The starting design is a 71-residue minibinder that lays its strands, loops and first helix against the β-strands of its target, holo-[acyl-carrier-protein] synthase from Clostridium kluyveri.

Target sequence: MIFGVGVDIVEIRRIKEAIEKHNTFIDRIFSKNEIEYLKNRNLRPEFVAGRFAAKEAVVKSLGSGFRGFDFKDIEIDRTASGRPTVVLKGKAKLMANKYGNYKIHLSISHGVDNAIAYAIMEVDKIEDSDCKDI

Starting design: SDRIVLRATGRSRSGRLRATLTLVFDARQRLLELDFQADEPVSRRDAEALAAEIERQAAARGIRMLALFRQ

Modelled complex:
């Protein structure tokens, strides 16, 4: 069952400016694993923007009550085939576990001007309470 | 085992095909694939419209979605 859908769009120009103006920007937002991936791509703004948009989309898919976490706790990883995946850590993991078994699906795309990410939070069945009919 | 494919397509003001959001479900309504592709820049409004169209198609197919947390 789909619990939530999140979408986010990030201007690549704004990411480029953040990287140039704030030498702590990357370290504040991304985990060590994510930084390794981005450095292998020379910190190109389109890939940084894609990962940033992905984190925001994931947050939105988890709902309005999903707060008080570090962005590093929403780690964007990839499969052997290169598809983006989501690993929740710390407070983000604890808060998501309240829904029981879940999966977060992620798609990232970037063009010339923007990076776009879609995230979908899928949960097992909801019992005893229902925001919509089953 | 049948698959359920939901696909929303966005077009630019010129009418050219510019973005596609695709969701693939199995017969038990578990999500197998999420794919978004765009040939041109997509506005926030257009991206949100694609998600809304998918939700509408899901409802029509009886796929349960809680659309509580967009944006």

The binder's second and third strands cover the target's I116, Y118 and I120, its helix reaches the target's I9, and a loop follows the target's N-terminus. Every structure and effect here is computed, not measured.

## Candidate 1

The binder's F25, on strand 2, rests against the target's I2. Does F25E give better predicted affinity than the starting design has?

No, poorer, and no reliable pose emerges. Glutamate probably cannot replace the ring's nonpolar contact. The starting design remains the current lead.

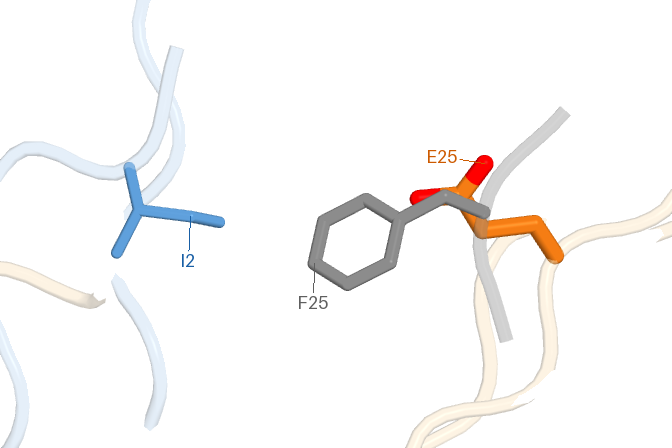
F25E beside the target's I2, with the old side chain gray, the new one orange and target residues blue. Dashes in these pictures mark polar contacts in a single prediction; only those that persist from model to model count as bonds in the text.

## Candidate 2

The binder's L21, on strand 2, meets the target's Y118, loop residue Q29 grazes the target's E122, and helix residue A47 touches the target's I9 while its backbone hydrogen-bonds to Y118. Do L21W, Q29R and A47I together weaken predicted binding?

Yes, and the binder's placement becomes uncertain. Crowding near Y118 is possible, but no single substitution can be blamed.

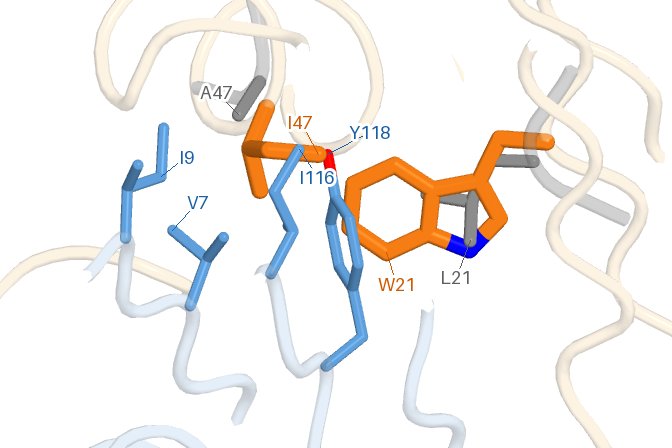
A47I and L21W overlaid on the earlier pose, with the target's V7, I9, I116 and Y118.

## Candidate 3

Is predicted binding gained or reduced with L21K, which changes only the leucine against the target's Y118?

Reduced, with no dependable pose. Lysine's charged tip may lose favorable contact with water here.

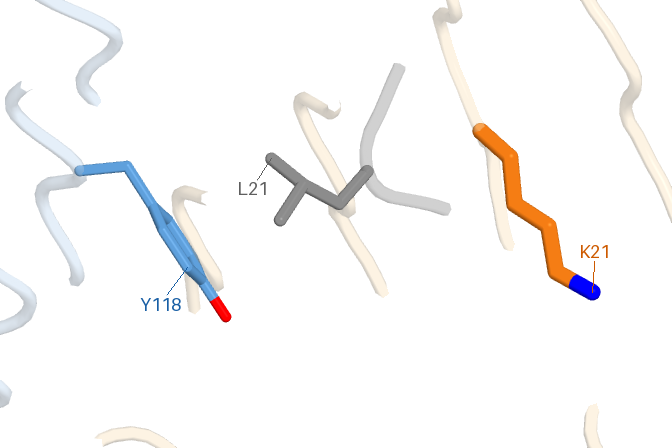
L21K overlaid on the earlier pose, with the target's Y118.

## Candidate 4

The binder's loop residue L31 nestles among the target's I2, H105 and I120, its backbone hydrogen-bonded to E122. Does L31D improve on the current lead's modelled affinity?

No, affinity is poorer and the pose unresolved. Short, charged aspartate likely suits this largely nonpolar niche badly.

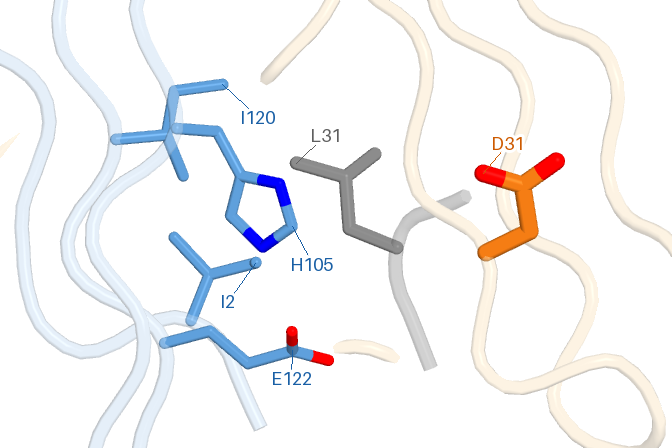
L31D overlaid on the earlier pose, with the target's I2, H105, I120 and E122.

## Candidate 5

Does L31K, putting a positive charge into that same niche, make a weaker binder in the prediction?

Yes, weaker, again without a settled pose. Since both charges fare badly, leucine's hydrophobic fit is probably what matters.

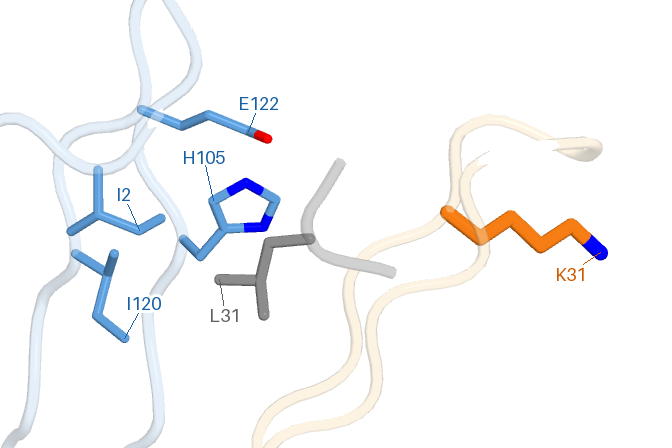
L31K overlaid on the earlier pose, with the target's I2, H105, I120 and E122.

## Candidate 6

The binder's L34, on strand 3, contacts the target's H105, L106, S107, Y118 and I120. On strand 4, F69 skims the target's V5 and K60, and R70 skims V5. Is computed binding gained or reduced with L34E, F69L and R70Y?

Reduced, and the binder cannot be placed reliably. Burying a charge at position 34 is the likeliest cause, though the other substitutions may contribute.

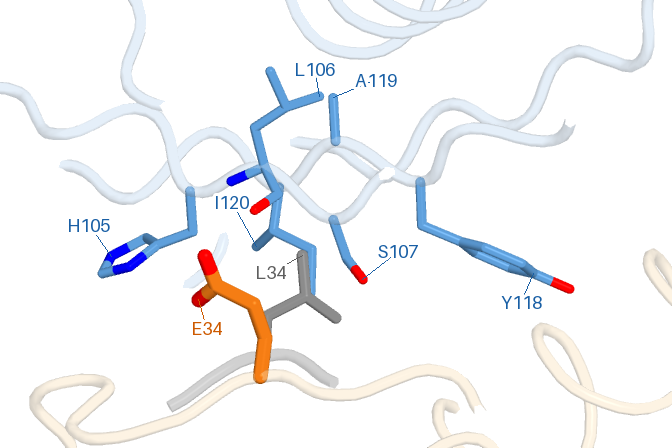
L34E overlaid on the earlier pose, with the target's H105, L106, S107, Y118, A119 and I120.

## Candidate 7

Does L21R, replacing the leucine beside the target's Y118, give better predicted affinity?

No, poorer, with an uncertain pose. Arginine can stack on aromatic rings, yet it loses as lysine does, suggesting that this spot prefers a nonpolar side chain.

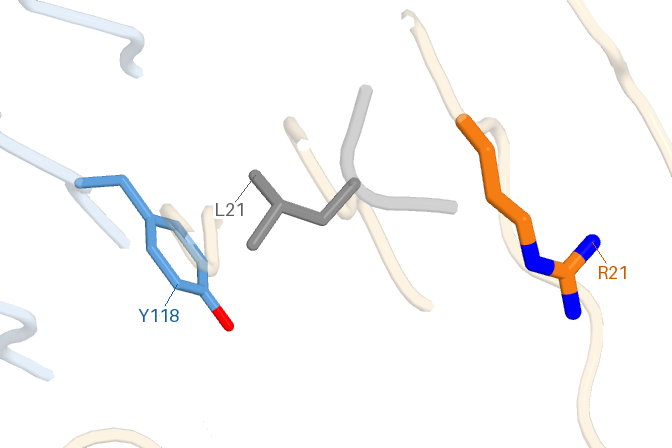
L21R overlaid on the earlier pose, with the target's Y118.

## Candidate 8

The binder's L68, on strand 4, has no consistent target contact. Does L68F weaken modelled binding?

No, binding is about unchanged, and the current lead stays. The ring only brushes the target's V5, probably burying too little surface to matter.

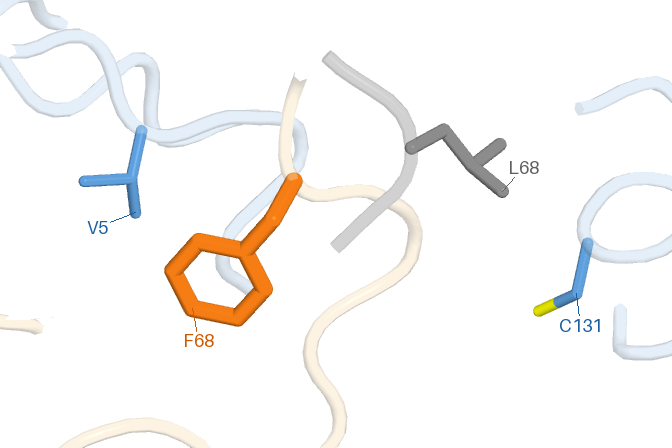
L68F with the target's V5 and C131.

## Candidate 9

The binder's loop residue R64 lies against the target's M1 and shares a backbone hydrogen bond with I2. Is predicted binding gained or reduced with R64I?

Neither, so arginine stays. Isoleucine keeps both interactions, which apparently need no charge. The binder's L68 and Q71 gain contact with the target's V5 and K60 respectively, without evident benefit.

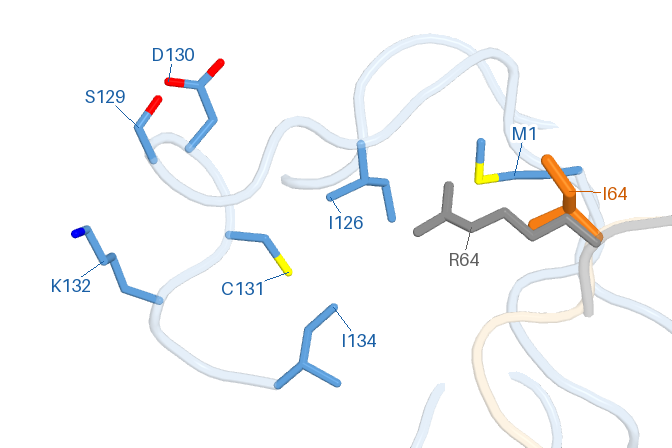
R64I with the target's M1, I126, S129, D130, C131, K132 and I134.

## Candidate 10

The binder's R70 only just reaches the target's V5. Does R70I give better computed affinity than the current lead has?

No, about equal, and it is not kept. Isoleucine grazes the target's K60, while the binder's V42 loses contact with the target's I116. Side chain 70 seems to contribute little here.

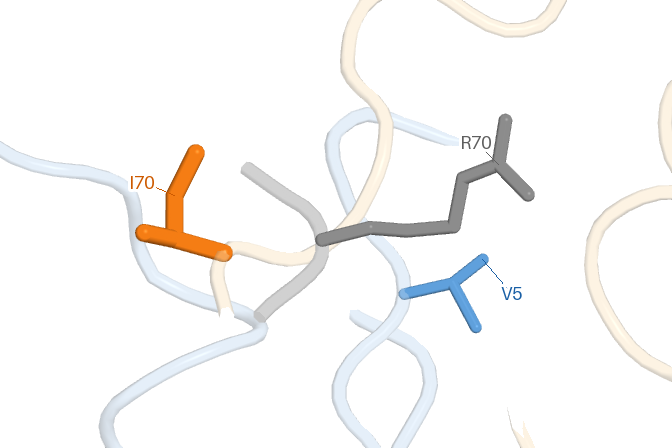
R70I with the target's V5.

## Candidate 11

The binder's A51, on helix 1, lightly touches the target's V5 and Y118. Does A51W make a weaker binder?

No, it is predicted to make a far stronger one, which becomes the current lead. Tryptophan presses against the target's V5 and I120, probably filling hydrophobic space that alanine leaves empty. The gain comes despite losing the backbone hydrogen bond between the binder's R64 and the target's I2.

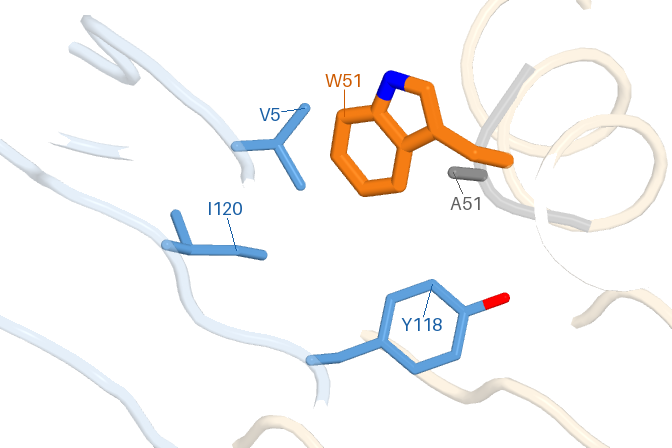
A51W with the target's V5, Y118 and I120.

## Candidate 12

On strand 3, the backbone of the binder's A38 hydrogen-bonds to the target's S109. Helix residue R44 sits near the target's similarly charged K60, and the binder's F69 now covers the target's V5 and V7. Is predicted binding gained or reduced with A38Y, R44F and F69Y?

Gained, and all three carry forward. The binder's Y38 lies across the target's S109, H110 and I116 and hydrogen-bonds to the backbone of G111 and N114. The new F44 meets the target's V7, D8 and I9, while Y69 retains V5. Elsewhere, the binder's A47 gains the target's V7, and F36 stops leaning on the target's S109. Added packing, hydrogen bonding and relief of charge repulsion could all help, but this candidate cannot separate them.

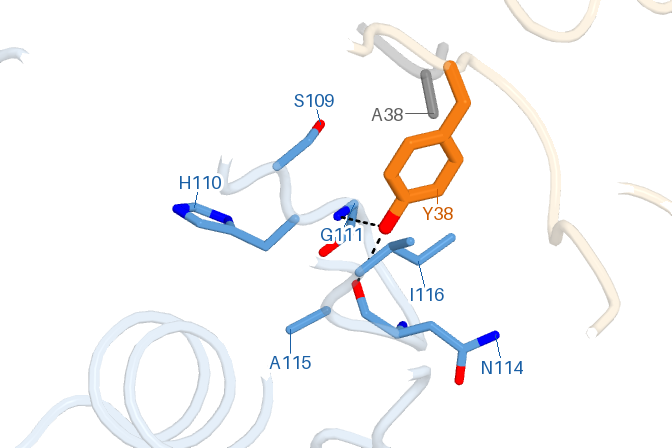
A38Y with the target's S109, H110, G111, N114, A115 and I116.

## Candidate 13

The binder's loop residue L66 touches the target's M1 and I126 and pairs backbones with I2. Does L66I give better expected affinity?

No, about equal, so leucine stays. Isoleucine preserves those interactions, as seems natural for so similar a side chain. Elsewhere, some contacts with the target's V5 and V7 fade and packing against G111 appears, with little net effect.

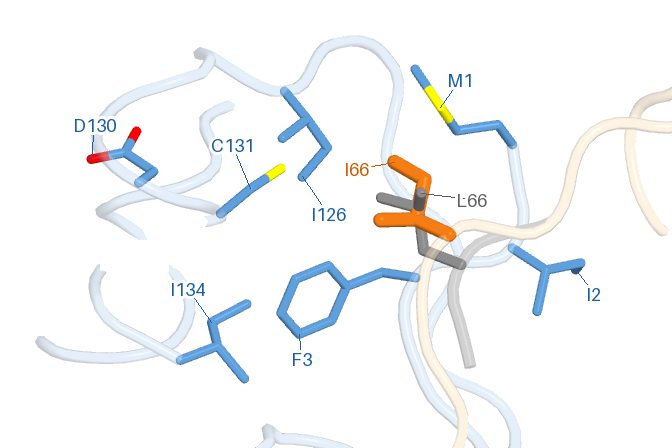
L66I with the target's M1, I2, F3, I126, D130, C131 and I134.

## Candidate 14

Y38A returns to alanine the binder's tyrosine that spans the target's S109, H110 and I116 and bonds to G111 and N114. Is predicted binding weaker?

Yes, far weaker, with no trustworthy pose. This reversal isolates Y38 as important to the current lead, probably through both ring packing and hydrogen bonding.

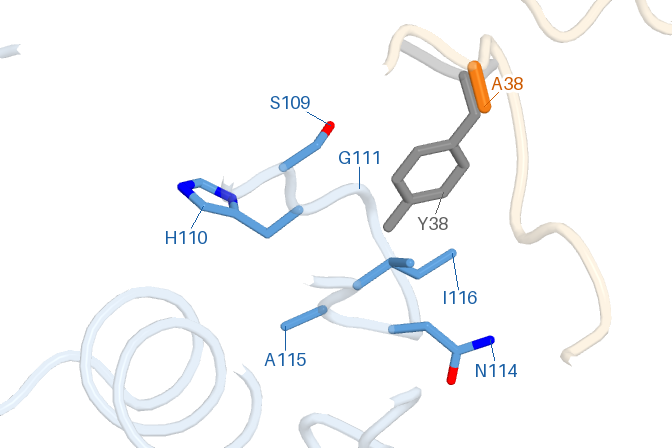
Y38A overlaid on the earlier pose, with the target's S109, H110, G111, N114, A115 and I116.

## Candidate 15

The binder's loop residue A67 makes no lasting target contact. Is modelled binding gained or reduced with A67I?

Greatly reduced, and the pose becomes uncertain. The contacts do not explain this, though a bulky, branched side chain might distort the loop.

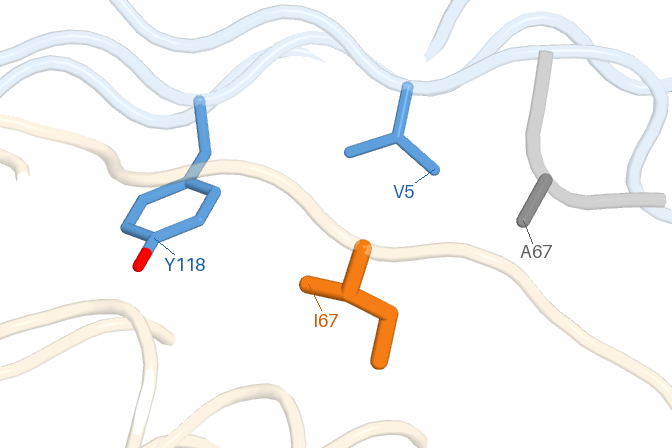
A67I overlaid on the earlier pose, with the target's V5 and Y118.

## Candidate 16

The binder's loop residue R30 forms a salt bridge with the target's D124. On the helix, A47 meets the target's V7 and Y118, and W51 covers the target's V5 and I120. Do R30W, A47D and W51Y improve predicted affinity?

No, it is far poorer, with no reliable placement. Removing the salt bridge, putting a charge beside V7 and shrinking the ring could each be responsible.

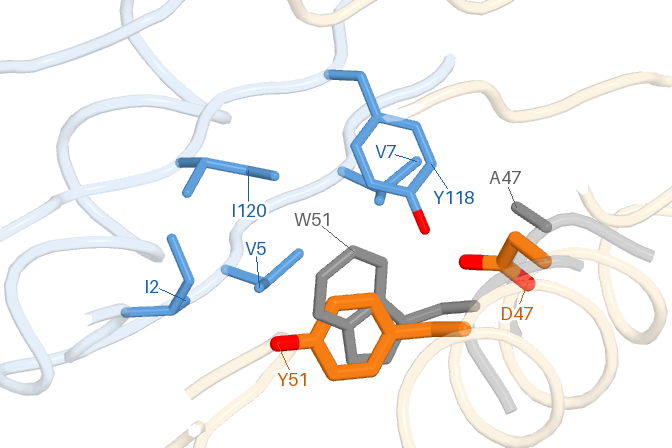
W51Y and A47D with the target's I2, V5, V7, Y118 and I120.

## Candidate 17

The binder's Q37, on strand 3, has no stable target contact. On the helix, F44 rests on the target's V7, D8 and I9, and L50 brushes the target's Y118. Do Q37M, F44L and L50M weaken computed binding?

Yes, greatly. L44 only grazes V7 and I9, while M37 and M50 skim the target's S109 and Y118 respectively. The binder's Y38 gains packing against the target's G111. Losing phenylalanine's broad surface plausibly explains the drop, but that substitution is not tested alone.

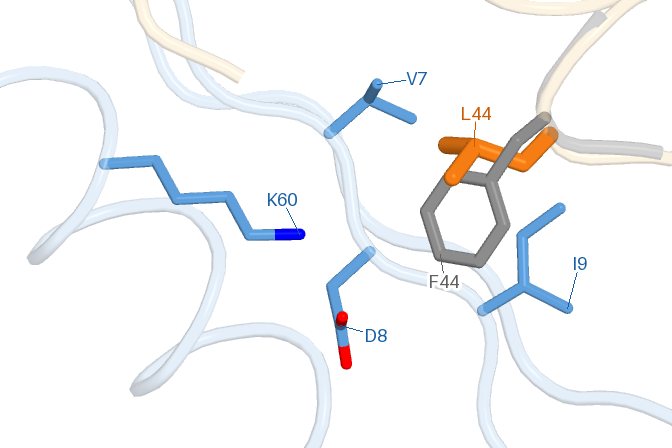
F44L with the target's V7, D8, I9 and K60.

## Candidate 18

The binder's A47 touches the target's V7, and its backbone hydrogen-bonds to Y118. Is predicted binding gained or reduced with A47L?

Gained, making this the current lead. Leucine keeps the hydrogen bond and fits against the target's V7, I9, I116 and Y118, likely filling a hydrophobic hollow. The binder's R70 also reaches the target's G63. The earlier loss with A47I involves a different shape, lead and accompanying substitutions, so it need not conflict.

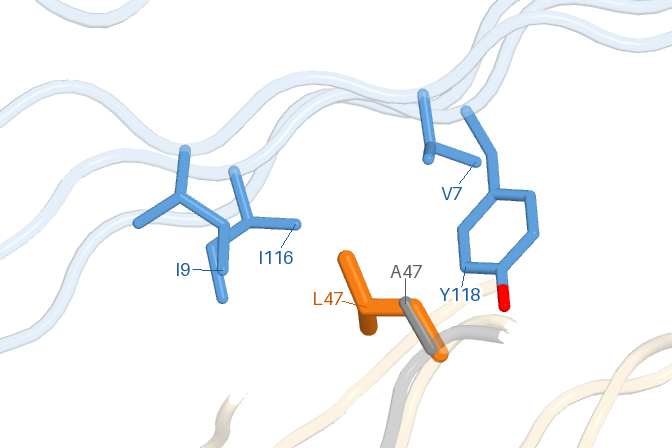
A47L with the target's V7, I9, I116 and Y118.

## Candidate 19

The binder's L23, on strand 2, sits against the target's I120. Does L23F give better predicted affinity than the current lead has?

No, poorer. Phenylalanine still meets I120, but the binder's L47 and W51 lose their packing against the target's Y118 and I120 respectively. The larger ring probably crowds its neighbors.

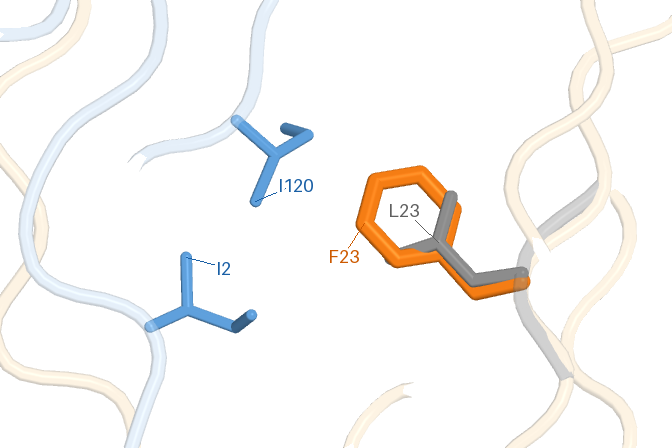
L23F with the target's I2 and I120.

## What the predictions favor

The best design is candidate 18, carrying A38Y, R44F, A47L, A51W and F69Y. It is predicted to bind far better than the start, with a confidently modelled interface.

Final design: SDRIVLRATGRSRSGRLRATLTLVFDARQRLLELDFQYDEPVSFRDLEALWAEIERQAAARGIRMLALYRQ

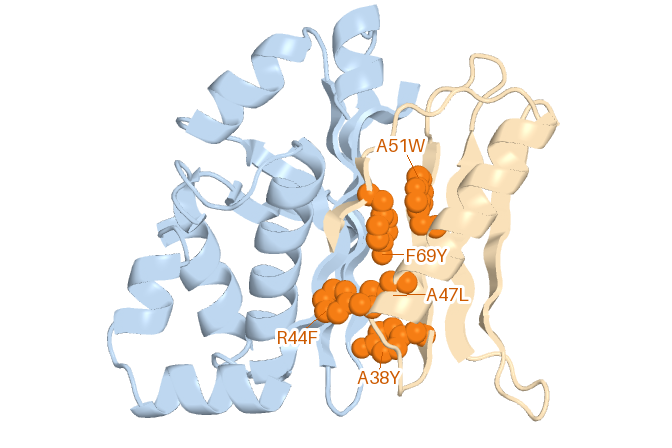
The final complex, with the target pale blue, the binder pale orange and side chains that differ from the start as orange spheres.

The predictions favor filling the target's hydrophobic face from the binder's helix, with tryptophan at 51 over V5 and I120, and leucine at 47 among V7, I9, I116 and Y118. They also favor tyrosine at binder position 38, where it reaches the target's backbone at G111 and N114. Phenylalanine at 44 and leucine at 34 look useful, though that evidence comes from combined substitutions.

Binder positions 21, 25 and 31 fare best staying nonpolar, while the substitutions tried singly at 64, 66, 68 and 70 matter little. The predictions argue against charges within the hydrophobic interface, and against extra bulk at binder positions 23 and 67.